# Redesigning a nanobody against a glutaredoxin family protein

Target, a glutaredoxin family protein from Burkholderiaceae: MKRASGAPFVLYGRAWCHLCEDMRAELEPIAARHGLGVEWIDIDEDPLLEARYNERVPVLMLDGVELCQYRLDVRAVNAALDAREPRGR

Starting nanobody, numbered sequentially like the target: QVQLQESGGGLVQAGGSLRLSCTTSGLTSRIIALSWFRQAPGEEREFVGAILTITGSTDYADSVKGRFTISRDNAKNTFYLQMNSLKTEDTAVYYCAALVRFSGGNSYSYMYWGQGTQVTVSS

Predicted complex (target, then binder):
Amino acid sequence: MKRASGAPFVLYGRAWCHLCEDMRAELEPIAARHGLGVEWIDIDEDPLLEARYNERVPVLMLDGVELCQYRLDVRAVNAALDAREPRGR
Amino acid sequence: QVQLQESGGGLVQAGGSLRLSCTTSGLTSRIIALSWFRQAPGEEREFVGAILTITGSTDYADSVKGRFTISRDNAKNTFYLQMNSLKTEDTAVYYCAALVRFSGGNSYSYMYWGQGTQVTVSS
């Protein structure tokens, strides 16, 4: 019952966070373009996550590696996606 | 859950047109993006185009831009890929895929895939 397979993006955020909503909205088209899922995690529902991420949300992870915080870094995301996906040659 | 079924594939001459359909069912109101992908034999699956359901904004791969158009018919829960000016390079199995958001305190966006429909473009 955990996360569906194909959700390698994890976005840490909190409710009523404009920057978090903006990052999610910008990320979802990229995720769709690459056929990947996104998990949204509300840090306020886990005291360990709240302590870890408190002032830093939103934070975006791909395959457990932090790519950016605060604003979506499209270059970092695209670079990580390129490294992740073997292209036919 | 969301189920996707492609149809409309077939054999067409280069320069011709074909319209693919992706009929959706289940929790269709939770679809946030509908994408088309294709895969030719021996190739990796590649992105063709997508439509964001909330804004209607579309995006296309450079190789098909200007020739392919994605649209939707909400009454039929169906998305379309109109393919014009087809080239032999467009020969592939075409898949629709839906990015579906499940709501809650923590939530997920999960990609559901159709079974694919063959498009063959002959010269």

The structures here are computed models, and every verdict on binding comes from calculation, not from an experiment.

## 1. S35L in CDR1

In the starting design, the first parent, the side chain of binder Ser35 hydrogen-bonds to the backbone of target Ala32. What happens if leucine takes its place?

Prediction: S35L is computed to be strongly unfavorable, so the parent stays. The model settles on no reliable pose, leaving no new contacts to read. A likely reason is that leucine's side chain cannot form a hydrogen bond.

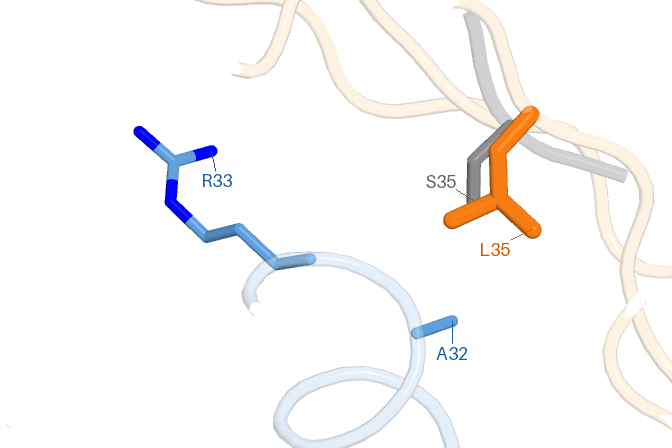
S35L laid onto the parent's pose, with target Ala32 and Arg33; old side chain gray, new one orange, target residues blue. Only one of the repeated predictions is pictured each time, with dashes for its possible hydrogen bonds; the text follows the consensus of the predictions, so the two can differ.

## 2. S109T in CDR3

Binder Ser109 forms a backbone-to-backbone hydrogen bond with target Val38, and also rests against that valine. Threonine keeps the hydroxyl and adds a methyl group. Does so small a substitution matter?

Prediction: computed binding goes down by a large margin, and the parent is kept. No dependable pose emerges for the threonine design. The contacts do not explain why such a modest change costs so much.

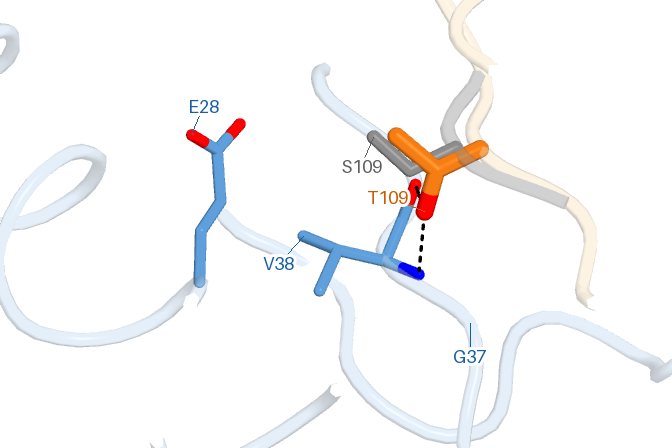
S109T, with target Glu28, Gly37 and Val38.

## 3. L99T, N106Y and Y110V in CDR3

Three binder residues change together. Leu99 touches target Ala32. Asn106 touches Ile41 and, through its side chain, hydrogen-bonds to the backbone of Asp42. Tyr110 lies against Ala4. Can threonine, tyrosine and valine do these jobs?

Prediction: the design is expected to be a much weaker binder, and the parent carries on. Again the model gives no trustworthy pose. Swapping nonpolar Leu99 for a more polar threonine may contribute, but the three effects cannot be separated.

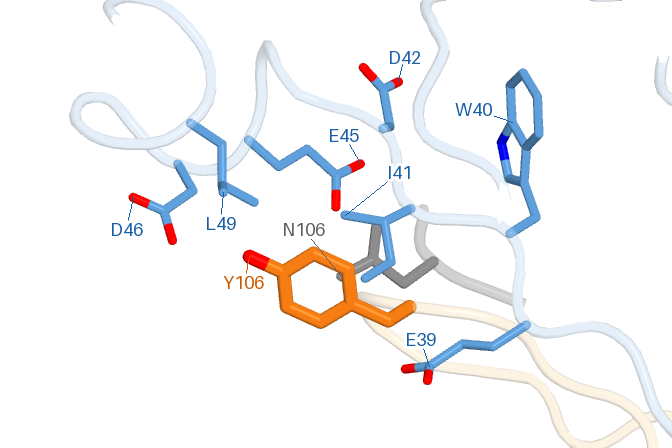
N106Y, with target Glu39, Trp40, Ile41 and Asp42 among the residues drawn.

## 4. D59H in CDR2, L99Y and S109Y in CDR3

Binder Asp59 forms a salt bridge with target Arg33, Leu99 touches Ala32, and Ser109 has its backbone bond and side-chain contact with Val38. What if histidine replaces the aspartate and tyrosine goes in at the other two positions?

Prediction: the modelled interaction gets much weaker, so the parent does not change. No pose can be relied on here either. Histidine lacks aspartate's negative charge, which probably hurts opposite an arginine, though either tyrosine could also be responsible.

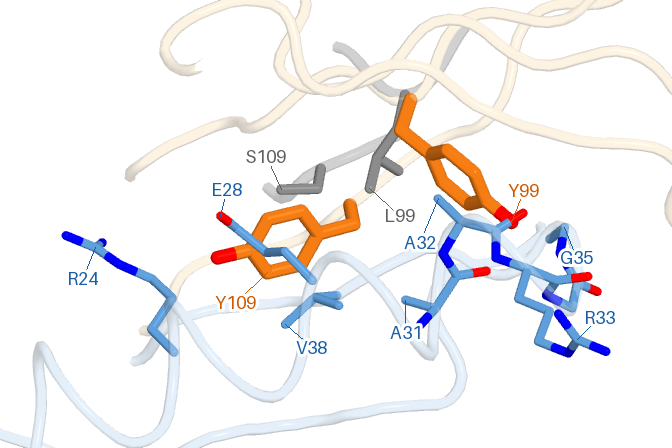
S109Y and L99Y laid onto the parent's pose, with target Ala32, Arg33 and Val38 among the residues drawn.

## 5. R101E, Y108G and Y110T in CDR3

Binder Arg101 forms a salt bridge with target Glu28 but also sits against Arg24, which has the same charge. Tyr108 touches Lys2 and Glu39, and Tyr110 touches Ala4. What follows from reversing the charge at 101 and trimming both tyrosines?

Prediction: this trio is computed to be favorable, and the design becomes the new parent. Glu101 now forms a salt bridge with Arg24. Gly108 makes only slight contact with Arg24, Val38, Glu39 and Trp40, and Thr110 only grazes Ala4. The whole pose shifts: binder Met111 gains Leu36, while Leu99 loses Ala32 and Asn106 loses both Ile41 and its bond to Asp42. Replacing a like charge beside Arg24 with an opposite one plausibly helps, but no single substitution can claim the gain.

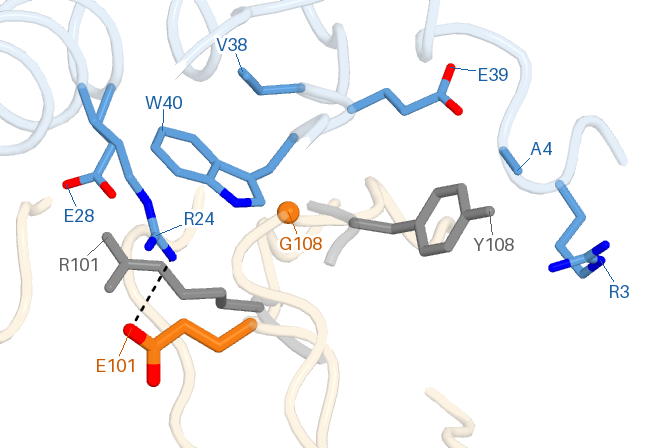
Y108G and R101E, with target Arg24, Glu28, Glu39 and Trp40 among the residues drawn.

## 6. S109W in CDR3

In the new parent, binder Ser109 keeps only its backbone-to-backbone hydrogen bond with target Val38. What does the largest natural side chain do at this spot?

Prediction: S109W is predicted to strengthen binding, and it is carried forward. The backbone bond survives, and Trp109 now reaches Arg24, Leu27, Glu28, Ala31 and Val38. Binder Leu52 also picks up Glu28. Since nothing else changed, the gain belongs to this substitution, probably because the broad aromatic side chain covers surface that serine left open.

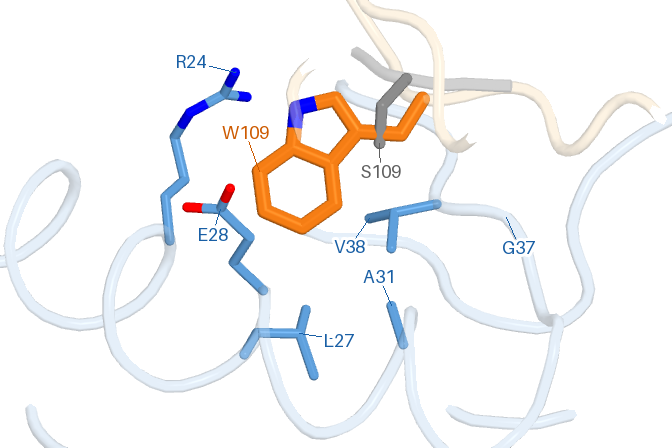
S109W, with target Arg24, Leu27, Glu28, Ala31 and Val38 among the residues drawn.

## 7. E101R, W109S and M111S in CDR3

Binder Glu101 has its salt bridge with target Arg24, Trp109 has its wide set of contacts, and Met111 rests on Gly35. Does the interface hold if 101 and 109 return to their starting residues and 111 becomes serine?

Prediction: computed binding falls sharply, and the parent stands. Arg101 is back beside like-charged Arg24, though it regains a salt bridge with Glu28. Ser109 retains only the backbone bond to Val38, and Ser111 makes faint contact around Gly35. Leu99 gains Glu28 and Ala32, while Leu52 loses Glu28. The loss of tryptophan's large nonpolar surface is a likely factor, but the three changes are not separated here.

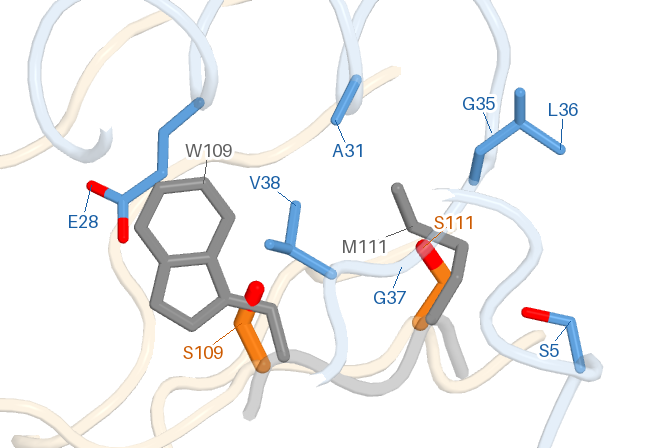
W109S and M111S, with target Glu28, Ala31, Gly35 and Val38 among the residues drawn.

## 8. L52P in CDR2, N106S and G108N in CDR3

Binder Leu52 touches target Glu28 and Pro29, Asn106 lies on Trp40, and Gly108 makes slight contact with Val38 and Trp40. What if these become proline, serine and asparagine?

Prediction: the modelled interaction is essentially unchanged, so the parent is retained. Pro52 keeps Glu28 but not Pro29, and Ser106 has no lasting contact. Against that, Asn108 touches Glu39 and its side chain hydrogen-bonds to the backbone of Trp40. The backbones of binder Thr53 and Ile54 also bond to Glu28, which Ile54 now touches, while Trp109 loses Ala31. The gains and losses appear to cancel.

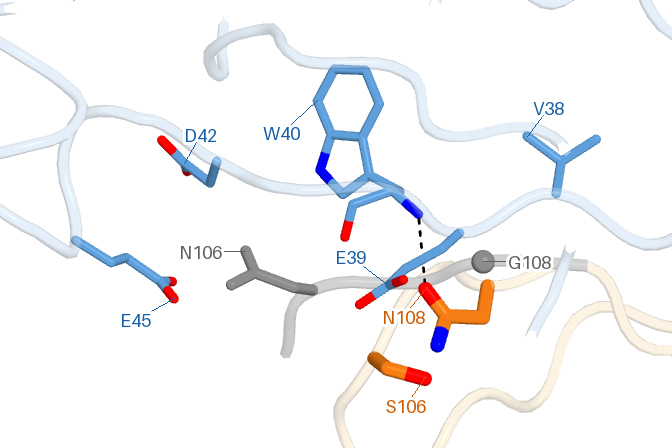
G108N and N106S, with target Val38, Glu39 and Trp40 among the residues drawn.

## 9. N106L, W109V and M111N in CDR3

The parent's Asn106 lies on target Trp40, Trp109 covers Arg24, Leu27, Glu28, Ala31 and Val38, and Met111 rests on Gly35. Could leucine, valine and asparagine serve as well?

Prediction: this design is expected to be a far weaker binder, and the parent remains. Val109 keeps the backbone bond but touches only Val38 and Trp40. Leu106 finds no steady partner. Asn111 does gain side-chain hydrogen bonds to the backbones of Gly35 and Leu36. Elsewhere, Leu99 gains Ala32, Leu52 loses Glu28, and Ser107 trades a backbone bond to Arg24 for one with Trp40. Valine's smaller surface at 109 may outweigh the new bonds, though the changes came as a group.

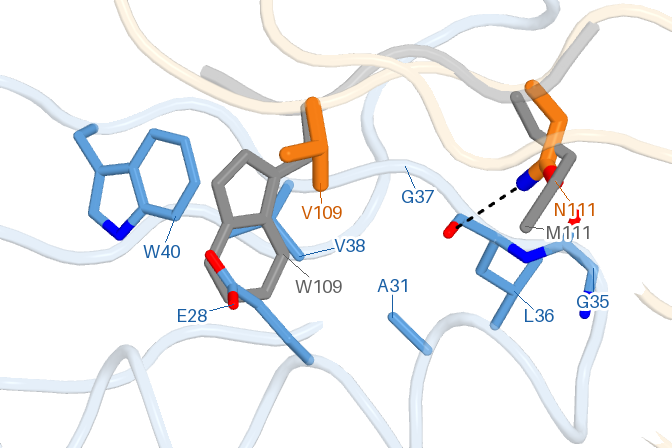
W109V and M111N, with target Glu28, Gly35, Leu36 and Val38 among the residues drawn.

## 10. I32M in CDR1, G105Q and T110N in CDR3

Binder Ile32 touches target Glu28, while Gly105 and Thr110 have no steady contact. Do methionine, glutamine and asparagine change anything?

Prediction: the set is predicted to strengthen binding, and this design is the new parent. Met32 still touches Glu28, Gln105 makes slight contact with Glu45, and Asn110 touches nothing lasting. The larger shifts are in unchanged residues. Asn106 now touches and hydrogen-bonds to Glu39, and Ser107 swaps its backbone bond to Arg24 for one with Trp40. Glu101 loses its salt bridge with Arg24, and Trp109 loses Ala31. The new polar contact with Glu39 may help, but the contacts do not show which substitution matters.

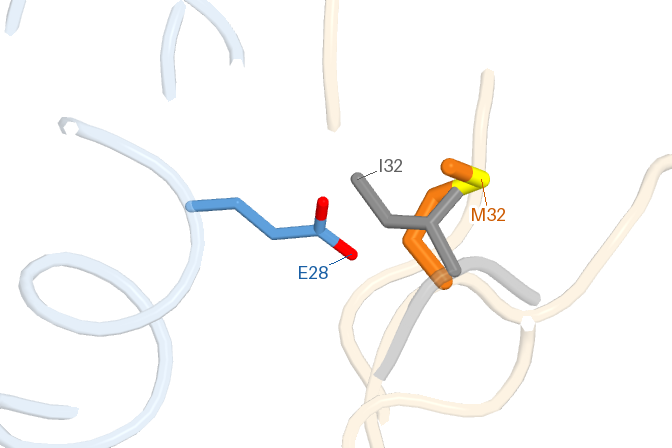
I32M, with target Glu28.

## 11. S35K in CDR1, F102S and N106S in CDR3

Binder Ser35 still hydrogen-bonds to the backbone of target Ala32. Phe102 touches Glu39, and Asn106 both touches and hydrogen-bonds to it. What if lysine goes in at 35 and serine at the other two?

Prediction: the combination is computed to be highly unfavorable, leaving the parent in place. The model offers no convincing pose. Lysine is much longer than serine and charged, which may not suit position 35, but the serines may share the blame.

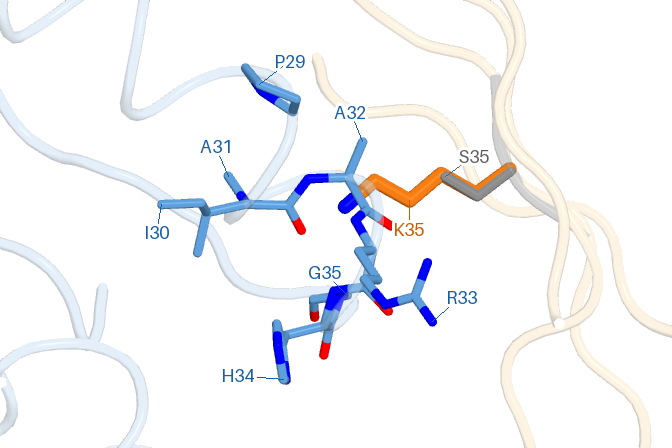
S35K laid onto the parent's pose, with target Ala31, Ala32, Arg33 and His34 among the residues drawn.

## 12. A50T in CDR2, N106L and G108S in CDR3

Binder Ala50 makes light contact with target Ala32, Asn106 has its contact and hydrogen bond with Glu39, and Gly108 lightly touches Val38, Glu39 and Trp40. Are threonine, leucine and serine good replacements?

Prediction: binding is predicted to weaken greatly, and the parent is not replaced. Thr50 behaves much like alanine. Leu106 turns to Arg24 and Trp40. Ser108 touches Glu39 and hydrogen-bonds through its side chain to the backbone of Trp40. Glu101 recovers its salt bridge with Arg24, and Ser107's backbone bond moves from Trp40 back to Arg24. Leucine cannot replace asparagine's hydrogen bond to Glu39, a plausible but unisolated cause.

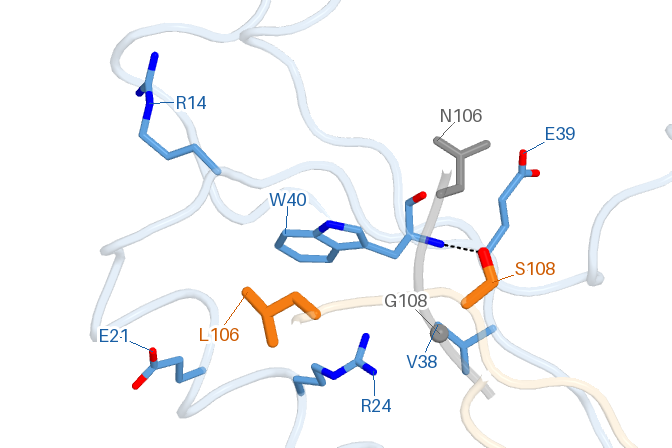
N106L and G108S, with the old binder laid onto the new pose and target Arg24, Val38, Glu39 and Trp40 among the residues drawn.

## 13. M32I in CDR1, Q105G and W109S in CDR3

Binder Met32 touches target Glu28, Gln105 makes slight contact with Glu45, and Trp109 touches Arg24, Glu28 and Val38 while keeping its backbone bond to Val38. What if all three go back to the starting residues?

Prediction: the modelled interaction becomes much weaker, and the parent continues. Ile32 still touches Glu28, and Gly105 touches nothing steadily. Ser109 is left with the backbone bond alone, and Leu52 loses Glu28. The missing tryptophan surface looks like the main suspect, though this design cannot prove it.

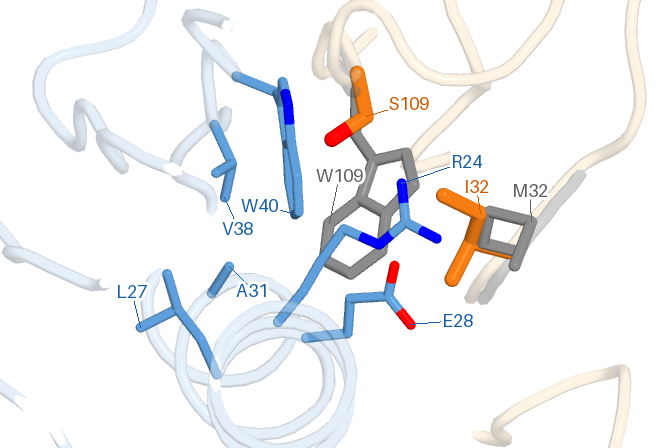
W109S and M32I, with target Arg24, Glu28 and Val38 among the residues drawn.

## 14. M32L in CDR1, L52S in CDR2 and W109M in CDR3

Binder Met32 touches target Glu28, Leu52 touches Glu28 and Pro29, and Trp109 covers Arg24, Glu28 and Val38. Would leucine, serine and methionine keep enough of this?

Prediction: the design is expected to be a weaker binder, so the parent holds its place. Leu32 keeps Glu28, and Met109 keeps all of tryptophan's listed contacts, including the backbone bond. Ser52, however, has no steady contact, while Leu99 gains Glu28 and Ala31. Serine is probably too small and polar to replace Leu52, but the other two substitutions may also contribute.

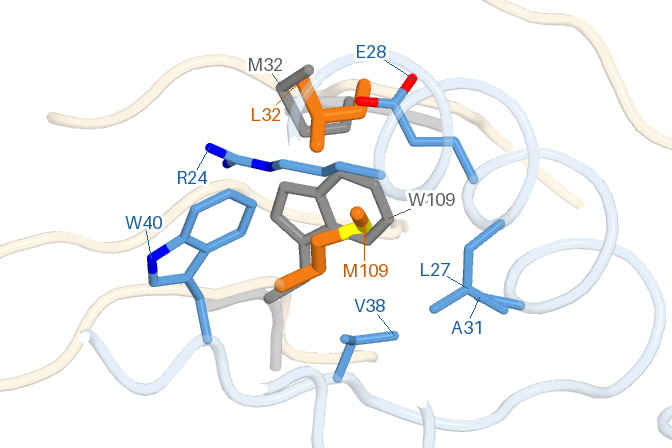
W109M and M32L, with target Arg24, Glu28 and Val38 among the residues drawn.

## 15. D59I in CDR2, N106T and W109R in CDR3

Binder Asp59 has its salt bridge with target Arg33, Asn106 its hydrogen bond with Glu39, and Trp109 its contacts with Arg24, Glu28 and Val38. Can isoleucine, threonine and arginine take over?

Prediction: computed binding drops by a wide margin, and the parent is unchanged. No pose is clear enough to interpret. Isoleucine has no charge to offer Arg33, a likely cost, but its share of the drop is unknown.

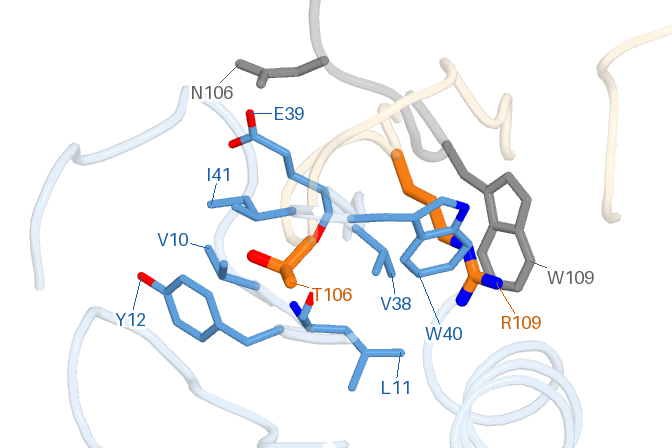
W109R and N106T laid onto the parent's pose, with target Val38, Glu39 and Trp40 among the residues drawn.

## 16. W109R in CDR3

Now arginine replaces binder Trp109 alone. Its neighbors on the target include both Arg24 and Glu28, one of each charge. Is arginine acceptable here?

Prediction: W109R by itself is computed to be very unfavorable, and the parent stays. The model again fails to settle on a pose. Placing a positive charge near Arg24, at the expense of a large aromatic surface, is a likely reason.

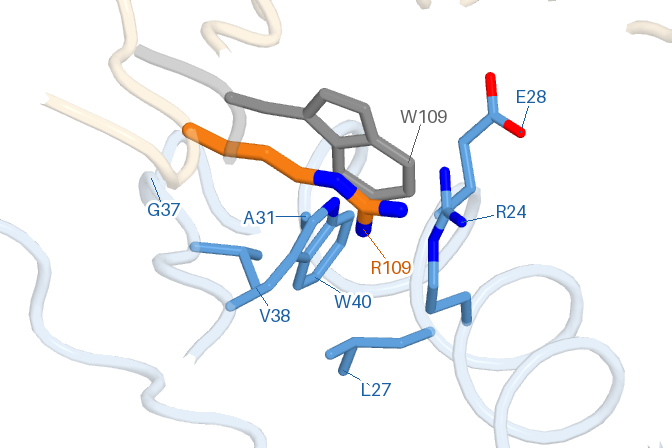
W109R laid onto the parent's pose, with target Arg24, Glu28 and Val38 among the residues drawn.

## 17. S35R in CDR1, D59S in CDR2 and Q105K in CDR3

Binder Ser35 bonds to the backbone of target Ala32, Asp59 pairs with Arg33, and Gln105 slightly touches Glu45. What if these become arginine, serine and lysine?

Prediction: the trio is predicted to weaken binding severely, so the parent goes forward as it was. No firm pose results. The binder loses a negative charge near Arg33 and gains two positive ones, which may be the problem, though no single change is isolated.

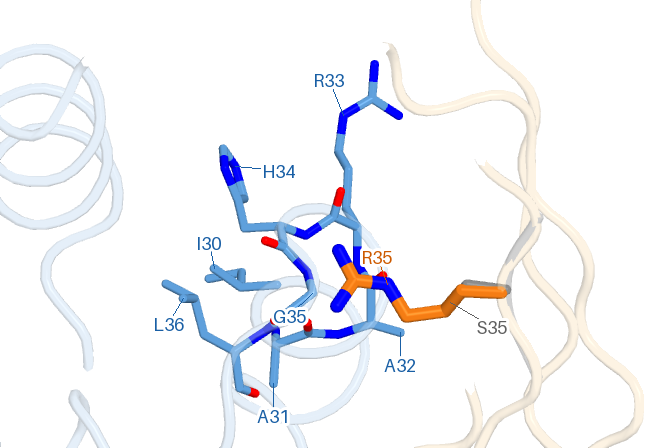
S35R laid onto the parent's pose, with target Ala32, Arg33 and His34 among the residues drawn.

## 18. D59W in CDR2, W109F and M111Y in CDR3

Binder Asp59 pairs with target Arg33, Trp109 covers Arg24, Glu28 and Val38, and Met111 touches Gly35 and Leu36. Can three aromatic residues do the work?

Prediction: the modelled interaction is far weaker, and the parent is kept. There is no reliable pose to examine. Tryptophan at 59 cannot supply aspartate's charge, one probable cost among three possible ones.

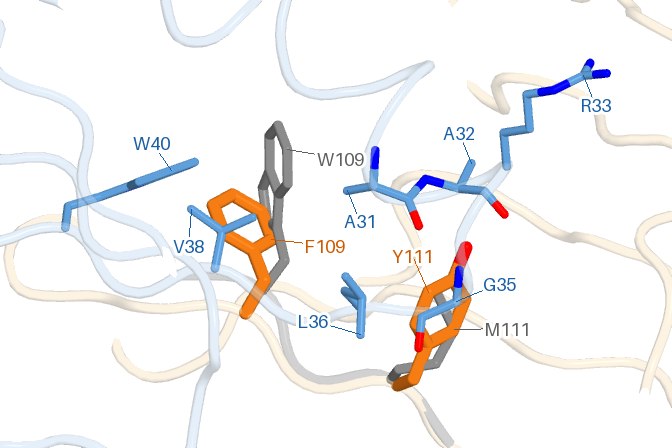
W109F and M111Y laid onto the parent's pose, with target Gly35, Leu36 and Val38 among the residues drawn.

## 19. W109S in CDR3

Finally, binder Trp109 alone returns to serine, giving up a side chain that touches target Arg24, Glu28 and Val38. How much does the parent depend on it?

Prediction: this design is expected to be a much weaker binder, and the parent stands. Ser109 keeps the backbone bond to Val38 but none of the side-chain contacts, and Leu52 loses Glu28. With only one change, the drop can be assigned to losing tryptophan, most likely to its large nonpolar surface.

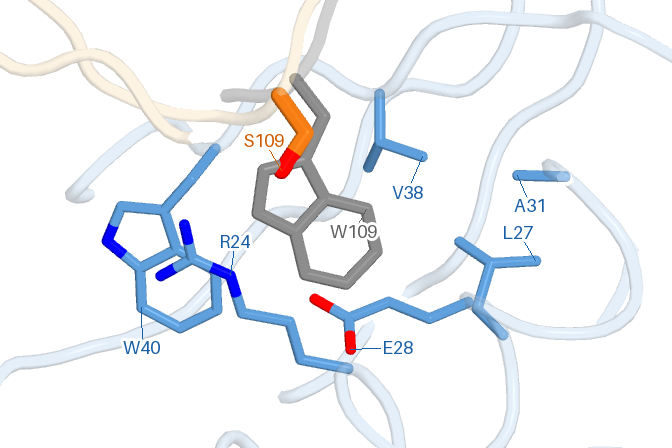
W109S, with target Arg24, Glu28 and Val38 among the residues drawn.

## The best design

The overall best is the design from the tenth round, computed to be far better than the start. It carries I32M, R101E, G105Q, Y108G, S109W and Y110N.

Final nanobody: QVQLQESGGGLVQAGGSLRLSCTTSGLTSRIMALSWFRQAPGEEREFVGAILTITGSTDYADSVKGRFTISRDNAKNTFYLQMNSLKTEDTAVYYCAALVEFSGQNSGWNMYWGQGTQVTVSS

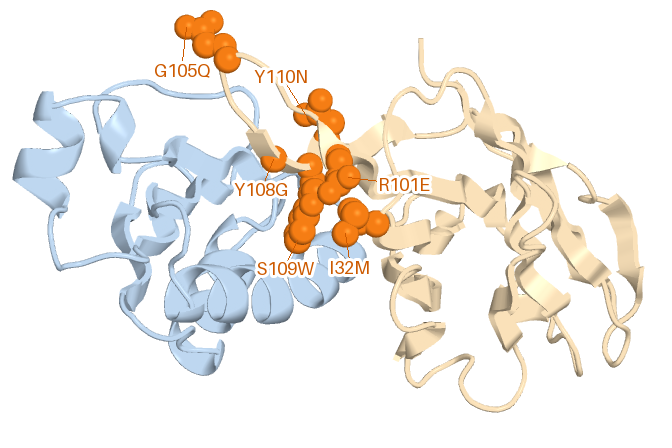
The whole final complex, with the target pale blue, the binder pale orange and the side chains that differ from the start shown as orange spheres.

## What this target wants from a binder

The predictions favor a large aromatic residue at binder position 109, set against target Arg24, Glu28 and Val38. This is the best-supported lesson: tryptophan helped when added alone, and replacing it alone with serine or arginine cost a great deal. Valine, methionine and phenylalanine also appeared only in weaker designs, always with other changes.

Position 35 favors a small side chain that can hydrogen-bond to the backbone of Ala32. Leucine failed there alone; lysine and arginine failed in company. Position 59 appears to need a negative charge for Arg33, since histidine, isoleucine, serine and tryptophan all came with large predicted losses, though never alone.

Other positions are less certain. Glutamate at 101 arrived with a gain, yet its salt bridge with Arg24 is absent from the final model. Asparagine at 106 suits Glu39 in the final pose, but serine was tolerated there in an earlier parent. At 52, a nonpolar residue that reaches Glu28 seems useful: proline roughly held its own within a group, while serine came with a loss. Methionine at 111 covers Gly35 and Leu36, and its replacements all sat in weaker designs.

The predictions advise against giving up the broad contact at 109, adding positive charge there, or removing the negative charge that faces Arg33. They also show that a new hydrogen bond elsewhere need not make up for losses at these positions.